Mutations in a minibinder against single-stranded DNA-binding protein

The target is single-stranded DNA-binding protein: MAGVNKVMIIGHLGQDPELRTMQNGEGVCSMSVATSESWTDQAGNKVTRTEWHKIVMYRKLAEIAGKYLRKGSQVYIEGKLQTRKWTDQNGVERYVTEIIASSMNMLGGSNQNQAQNNAGKQNESQNNQVMTEEEAREARQVQNNFDDDIPF

The starting binder, which is the first template: DSLPLYRIDIDVDLDDDGGTVIFRDVDTGNVRAFEVKKEELENVDKKIRRVLRRMRRNGYKPKIMKLEYVFNGKKIPVEPLEKIYEEQ

In silico complex, binder last:
């Protein structure tokens, strides 16, 4: 109707996705994705701030996320903000804001081709340097997507 | 035409209530996927073309290695529209 509710982020998973099945048999996947910013403070120190985003996916998209994404995977997510209510163990009502994803792009290398996902320490060191340049190129591809997805 | 090829499989899985489109990079295994809402069913072709256009903007020539279109669980014959997706 009136208004725009659109979120786009590029970040890294903090842990493996959590897959669950709802009562109606549909899949749901949740994950935490970190985005980071860095700057130099007045004392000349590099400062990094990390923001954690809660991502929820449903149905086929959830199955795909659970199949292909792992801790440390870089991902581009499009979705919308949604705030839901839950009750804590003390009976207090709480609110949480999540990104309900409608699309995802896996960035960087393939987890399927690397079989050993998080087991290879050498891969993590080499991936960090190599992925930096590939991450820049993939990020440019994702940046070009923003204009096409804006509803006007 | 010296752009590096971007070899992809495309899976379109829809029903009367919407569905999912998946692009799979054949060489790396990387995946892109988006949901299609019921009201967007008539726009699926446009959305697919938009993804391919973005690949070209990023310096790659997309080459579709496999296109599978499923509607209500039934595989649909792929028309020459596949050639429209592959710009020459």
């Amino acid at each position: 109707m009136a208004g725009v509710n659109k979120v786009m982020i590029i970040g890294h998973l903090g842990q493996d996705p959590e897959l669950r099945t709802m009562q109606n048999g549909e899949g749901v996947c949740s994950m935490s994705v970190a985005t980071s910013e860095s700057w130099t403070d007045q004392a000349g120190n590099k400062v990094t701030r990390t923001e954690w985003h809660k991502i929820v996916m449903y149905r086929k998209l959830a199955e795909i996320a659970g199949k292909y994404l792992r801790k440390g995977s870089q991902v581009y997510i499009e979705g919308k903000l949604q705030t839901r209510k839950w009750t804590d163990q003390n009976g207090v009502e709480r609110y949480v804001t999540e990104i309900i994803a409608s699309s995802m792009n896996m960035l960087g290398g393939s987890n399927q081709n690397q079989a050993q996902n998080n087991a290879g320490k050498q891969n993590e060191s080499q991936n960090n340097q190599v992925m930096t340049e590939e991450e820049a190129r993939e990020a440019r591809q994702v940046q070009n997507n923003f204009d096409d997805d804006i509803p006007f | 035409d010296s752009l590096p090829l971007y070899r992809i499989d495309i899976d379109v899985d829809l029903d009367d209530d919407g569905g999912t489109v998946i692009f799979r990079d054949v060489d790396t295994g990387n995946v892109r996927a988006f949901e299609v809402k019921k009201e967007e069913l008539e726009n699926v072709d446009k959305k697919i073309r938009r993804v391919l256009r973005r690949m070209r903007r990023n310096g790659y020539k997309p080459k579709i290695m496999k296109l599978e279109y499923v509607f209500n669980g039934k595989k649909i014959p792929v028309e020459p529209l596949e050639k429209i997706y592959e710009e020459q």

All structures and effects described here come from computational predictions of the binding interface, not from measurements.

1. Problem: How does Val31Ala, in the binder's third strand, change affinity for the target? Solution: It is predicted to lower it sharply. Val31 rests against the target's Tyr68 and forms a backbone hydrogen bond with the target's Met106, whereas the alanine variant cannot be placed reliably on the target. Alanine offers the same backbone, so the loss of valine's nonpolar bulk is the likely cause.

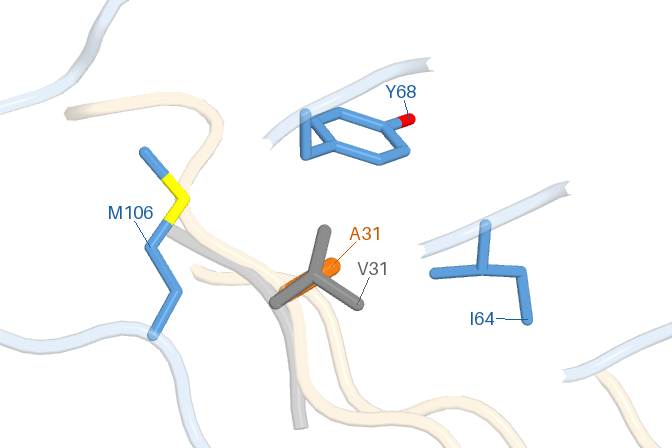
Val31Ala with target Ile64, Tyr68 and Met106, showing the old side chain in gray, the new one in orange and the target's residues in blue. These views use one predicted model apiece and draw its polar contacts as dashes; the text follows the consensus of the predictions, so the two can differ.

2. Problem: Judge the Arg24Leu variant, in the second strand: does binding drop? Solution: Yes, predicted binding drops steeply. Arg24 hydrogen-bonds to target Tyr68, and with leucine no dependable complex emerges. Leucine is shorter and has no polar group, which suggests that this site needs arginine's reach or polarity.

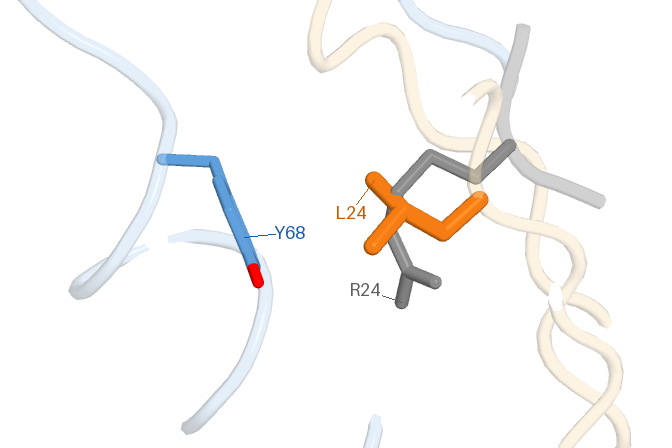
Arg24Leu beside target Tyr68.

3. Problem: Does Arg54Val, in the first helix, confer improved recognition of the target? Solution: No; predicted recognition is essentially unaffected, and the template stays. Arg54 touches and hydrogen-bonds to target Asn145 and forms salt bridges with target Asp148 and Asp149. Valine keeps only a packing contact with Asn145, so the polar links seem to add little, perhaps because water competes for them.

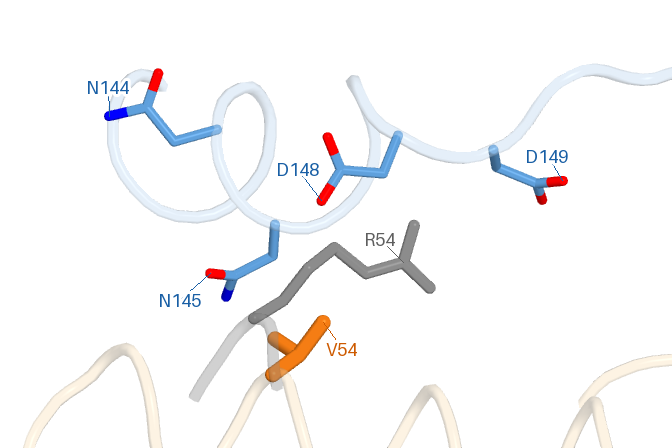
Arg54Val with target Asn144, Asn145, Asp148 and Asp149.

4. Problem: How does Arg50Lys, in the same helix, change affinity? Solution: It is expected to leave it about the same, and Arg50 is retained. Arginine lies against target Asp148, while lysine lies against the neighboring Asp149. Both put a long, positive side chain beside an acidic stretch, which may make them interchangeable.

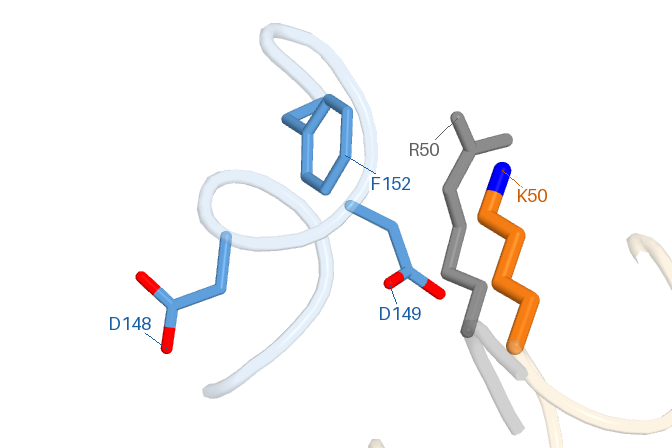
Arg50Lys with target Asp148, Asp149 and Phe152.

5. Problem: Judge Phe34Ile with Glu35Thr, both in the third strand: does binding drop? Solution: Yes, computed binding falls a long way. In the template, Phe34 contacts target Ser103, while Glu35 leans on target Leu61 and pairs its backbone with that of target Ser102. The variant has no convincing bound position. Both new side chains branch close to the backbone and may fit poorly here, but their effects cannot be separated.

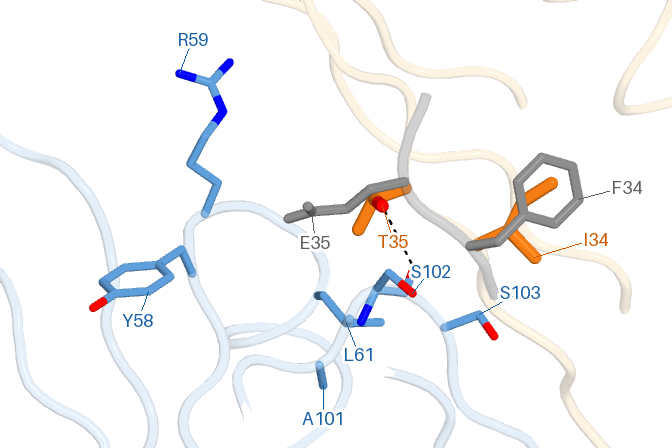
Phe34Ile and Glu35Thr with target Tyr58, Arg59, Leu61 and Ala101 to Ser103.

6. Problem: Does Asp13Tyr, in the first strand, confer improved recognition? Solution: Yes, predicted recognition improves, and this design becomes the template. Asp13 forms a salt bridge with target Lys60, whereas tyrosine lies against that lysine, plausibly using its ring to cover the nonpolar part of the side chain. Binder Asp15 also gains a salt bridge with target Arg59, although binder Asp17 comes near the like charge of target Glu26. The new packing and ion pair appear to outweigh the costs.

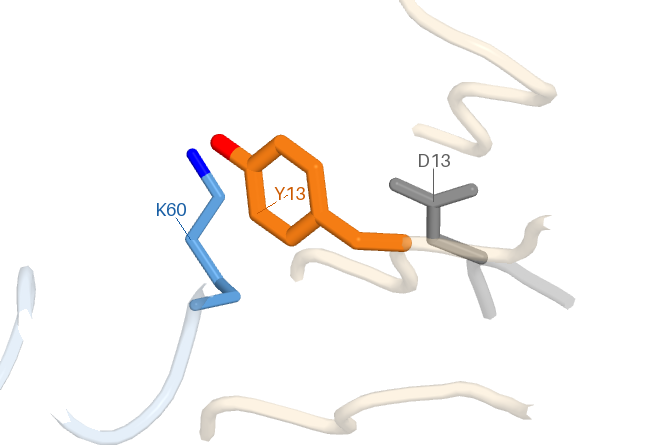
Asp13Tyr beside target Lys60.

7. Problem: How does Arg32Met, in the third strand, change affinity? Solution: Modelled affinity hardly moves, so Arg32 stays. Arginine and methionine both rest against target Asn105, suggesting that a long side chain serves here with or without a charge. Binder Asp17 is no longer close to target Glu26, but this brings no evident benefit.

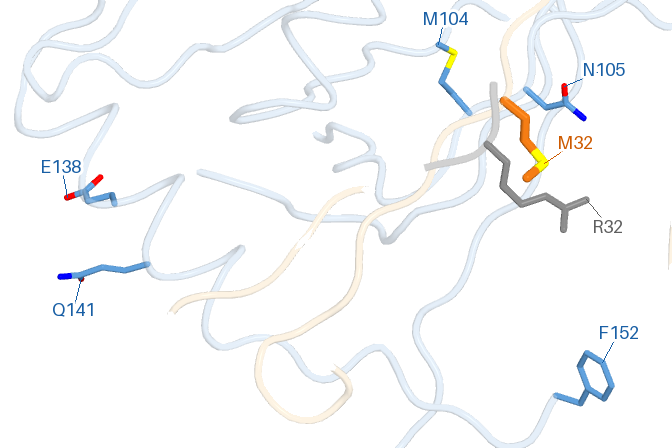
Arg32Met with target Met104, Asn105, Glu138, Gln141 and Phe152.

8. Problem: Judge Tyr6Arg, in the first strand, with Glu79Pro, in a loop: does binding drop? Solution: No, predicted binding climbs, and both mutations enter the template. Tyr6 only grazes target Gln141, and Glu79 has no lasting contact with the target, nor does either replacement. The binder shifts on the target, but the contacts do not explain the gain, and neither mutation can be credited alone.

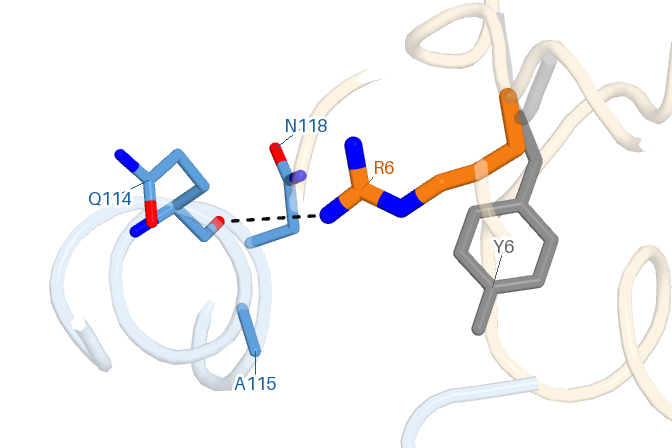
Tyr6Arg with target Gln114, Ala115 and Asn118, the old binder overlaid on the new pose.

9. Problem: Does Ile22Leu, in the second strand, confer improved recognition? Solution: Yes, computed recognition improves, and Leu22 joins the template. Ile22 touches Lys60 and Ile64 on the target's helix, while leucine touches only Ile64. The binder resettles, adding packing between its Val31 and target Met106 and between its Ala33 and target Ile64. Moving the side chain's branch point outward may let the neighboring strand sit more snugly.

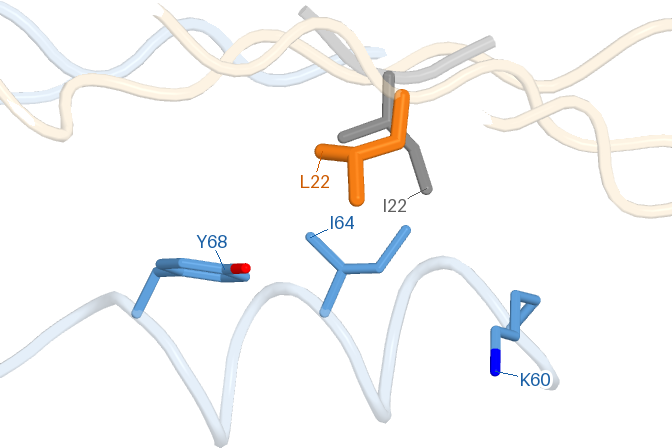
Ile22Leu with target Lys60, Ile64 and Tyr68.

10. Problem: How do Ala33Leu and Glu35Val, both in the third strand, change affinity? Solution: They are predicted to lower it greatly. Ala33 sits against target Ile64, and its backbone hydrogen-bonds to target Ser103 and Met104. Glu35 contacts target Leu61 and Ser102 and pairs with the latter's backbone. The variant finds no reliable docking position. Leucine may be too large for alanine's space and pry the strands apart, though Glu35Val could also contribute.

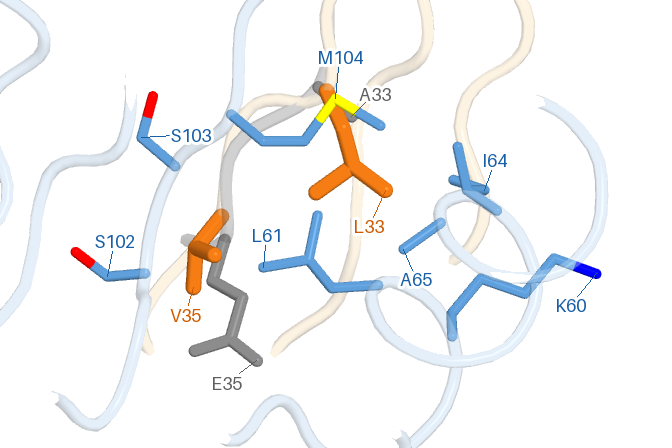
Ala33Leu and Glu35Val overlaid on the template's pose, with target Leu61, Ile64 and Ser102 to Met104.

11. Problem: Judge the Asn58Leu variant, in the first helix: does binding drop? Solution: No, predicted binding holds steady, and the template is unchanged. Asn58 makes no consistent target contact in this template, and leucine merely brushes target Phe152. So light a touch at the end of the target chain probably adds little.

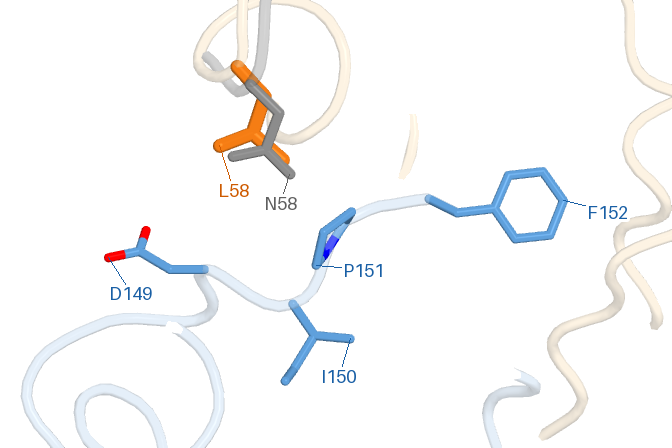
Asn58Leu with target Asp149 to Phe152, the old binder overlaid on the new pose.

12. Problem: Do Asp27Glu, in a loop, and Phe34Ile, in the third strand, confer improved recognition? Solution: No, modelled recognition worsens severely. Asp27 has no stable partner on the target, Phe34 lies against target Ser103, and the variant yields no trustworthy complex. Phe34Ile also appears in design 5, which points to the lost aromatic ring, although it is not tested alone.

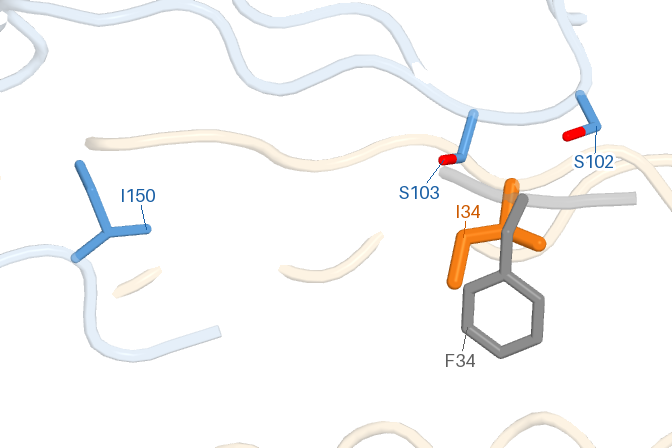
Phe34Ile with target Ser102, Ser103 and Ile150.

13. Problem: How does Glu35Ala, in the third strand, change affinity? Solution: It is predicted to leave it roughly unchanged, and Glu35 remains. Alanine gives up the packing against target Leu61 and Ser102 but keeps the backbone hydrogen bond to Ser102. The binder moves, bringing its Thr20 against target Leu61 and its Lys37 against target Asn145 and Phe146. The glutamate side chain thus seems dispensable, possibly because these new contacts compensate.

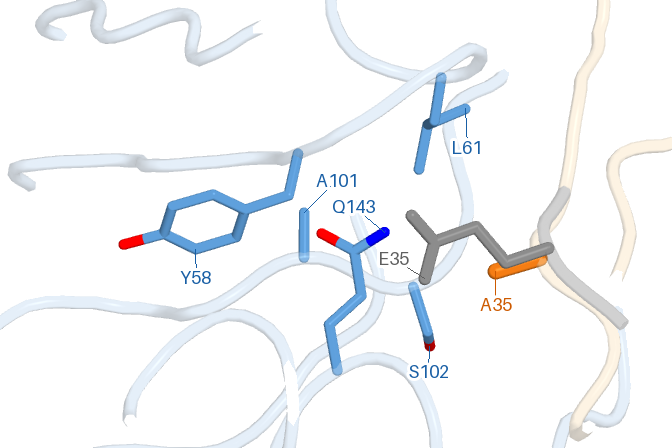
Glu35Ala with target Tyr58, Leu61, Ala101, Ser102 and Gln143.

14. Problem: Judge the Tyr13Val variant, in the first strand: does binding drop? Solution: Yes, it is expected to drop sharply. Tyr13 lies against target Lys60, and with valine the binder's placement becomes uncertain. Aspartate can pair with that lysine's charge and tyrosine can offer it a broad surface, while the short, uncharged valine presumably does neither.

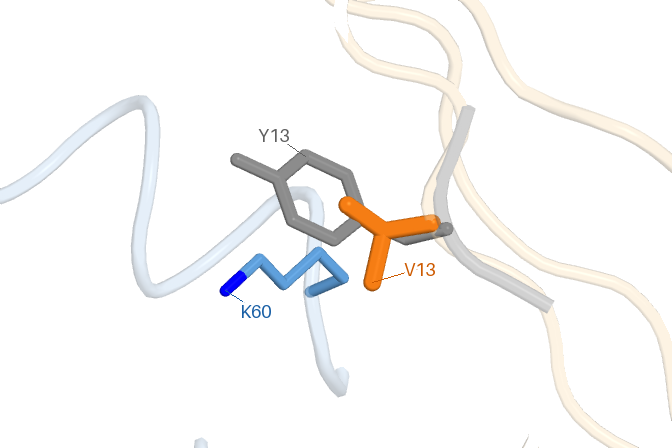
Tyr13Val overlaid on the template's pose, beside target Lys60.

15. Problem: Do Ala33Asn, in the third strand, and Arg54Asn, in the first helix, confer improved recognition? Solution: No, predicted recognition is far worse, with no clear bound arrangement. In the template, Ala33 nestles against target Ile64, while Arg54 only skims target Pro151. Since position 54 accepts valine in design 3, the likelier cause is a larger, polar residue at position 33, though the pair leaves this unproven.

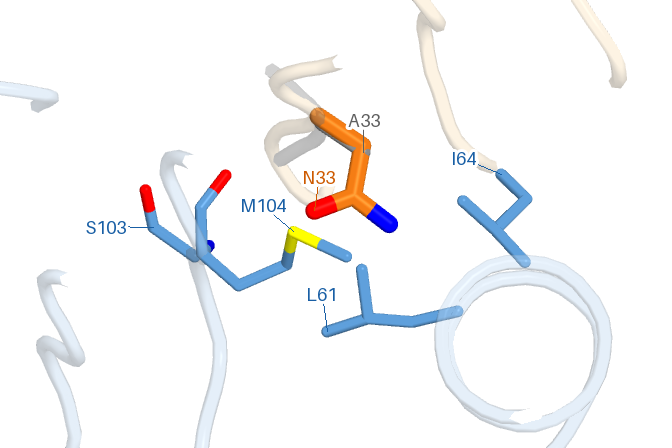
Ala33Asn overlaid on the template's pose, with target Leu61, Ile64, Ser103 and Met104.

16. Problem: How do Ala33Phe and Glu35Val, both in the third strand, change affinity? Solution: They lower computed affinity drastically, and the complex cannot be modelled with confidence. A phenyl ring in place of alanine's methyl group would probably crowd target Ile64 and disturb the backbone pairing with target Met104. As in design 10, replacing Glu35 beside target Leu61 and Ser102 may share the blame.

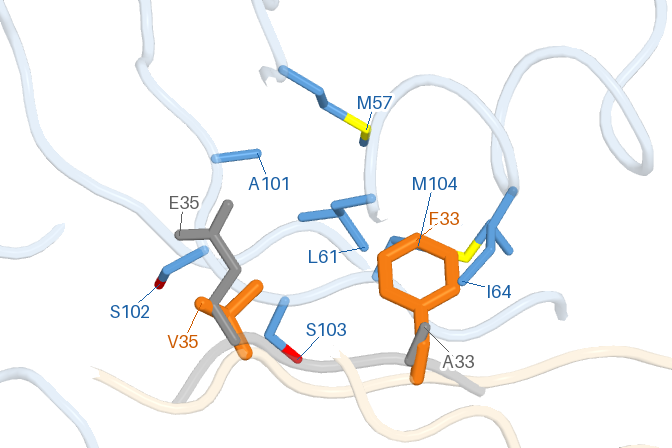
Ala33Phe and Glu35Val overlaid on the template's pose, with target Met57, Leu61, Ile64 and Ala101 to Met104.

17. Problem: Judge the Arg57Glu variant, in the first helix: does binding drop? Solution: No, modelled binding holds steady, and Arg57 is kept. The binder shifts, but neither the template's arginine nor the glutamate stays in touch with the target, which may be why reversing the charge matters so little.

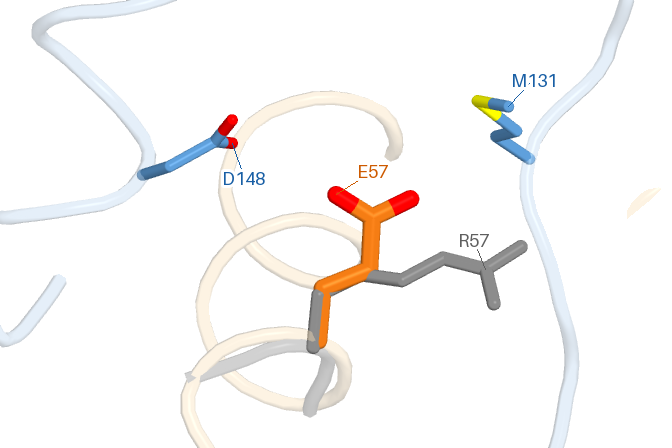
Arg57Glu with target Met131 and Asp148, the old binder overlaid on the new pose.

18. Problem: Does Arg50His, in the first helix, confer improved recognition? Solution: No; predicted recognition is much the same, and the template stands. Arg50 makes only glancing contact with target Asn145, and histidine has no persistent contact once the binder repositions. As with lysine in design 4, little seems to depend on this side chain.

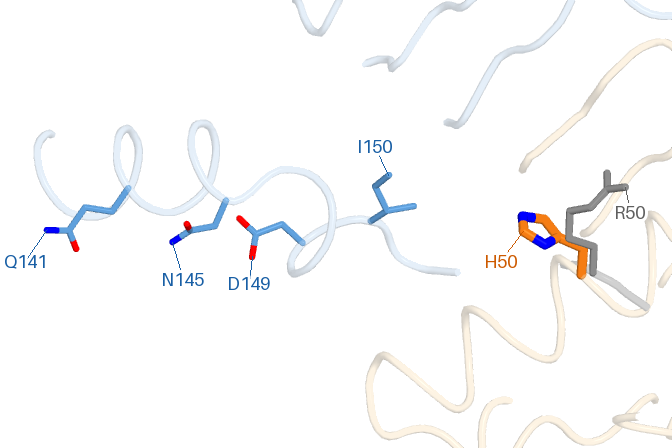
Arg50His with target Gln141, Asn145, Asp149 and Ile150.

The best overall is design 9, which carries Tyr6Arg, Asp13Tyr, Ile22Leu and Glu79Pro and is predicted to bind far better than the starting binder, through a confidently modelled interface. Its sequence is: DSLPLRRIDIDVYLDDDGGTVLFRDVDTGNVRAFEVKKEELENVDKKIRRVLRRMRRNGYKPKIMKLEYVFNGKKIPVPPLEKIYEEQ

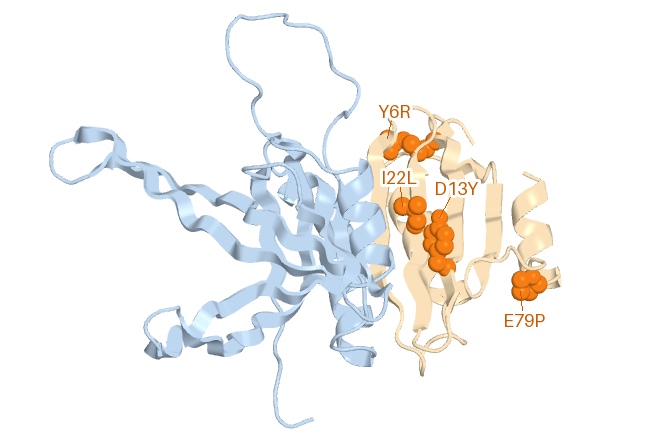
The whole final complex, with the target in pale blue, the binder in pale orange and the side chains that differ from the start as orange spheres.

The predictions favor a binder whose third strand pairs with a strand of the target, through backbone hydrogen bonds from binder positions 31, 33 and 35 to target Met106, Met104 and Ser102. Position 31 does better with valine's nonpolar bulk against target Tyr68, Met104 and Met106 than with alanine. Position 33 appears to need a small residue beside target Ile64, and position 34 its aromatic ring beside target Ser103, though both inferences rest on paired mutations. Position 35 accepts glutamate or alanine.

Facing the target's helix, the predictions favor tyrosine at binder position 13 against Lys60, leucine at 22 against Ile64 and arginine at 24 against Tyr68. Binder Arg6 and Pro79 are favored as a pair, for reasons the contacts do not show, while positions 32, 50, 54, 57 and 58 tolerate the single mutations tried. The changes to avoid are valine at 13, leucine at 24, alanine at 31 and, less certainly, larger side chains at 33 or isoleucine at 34.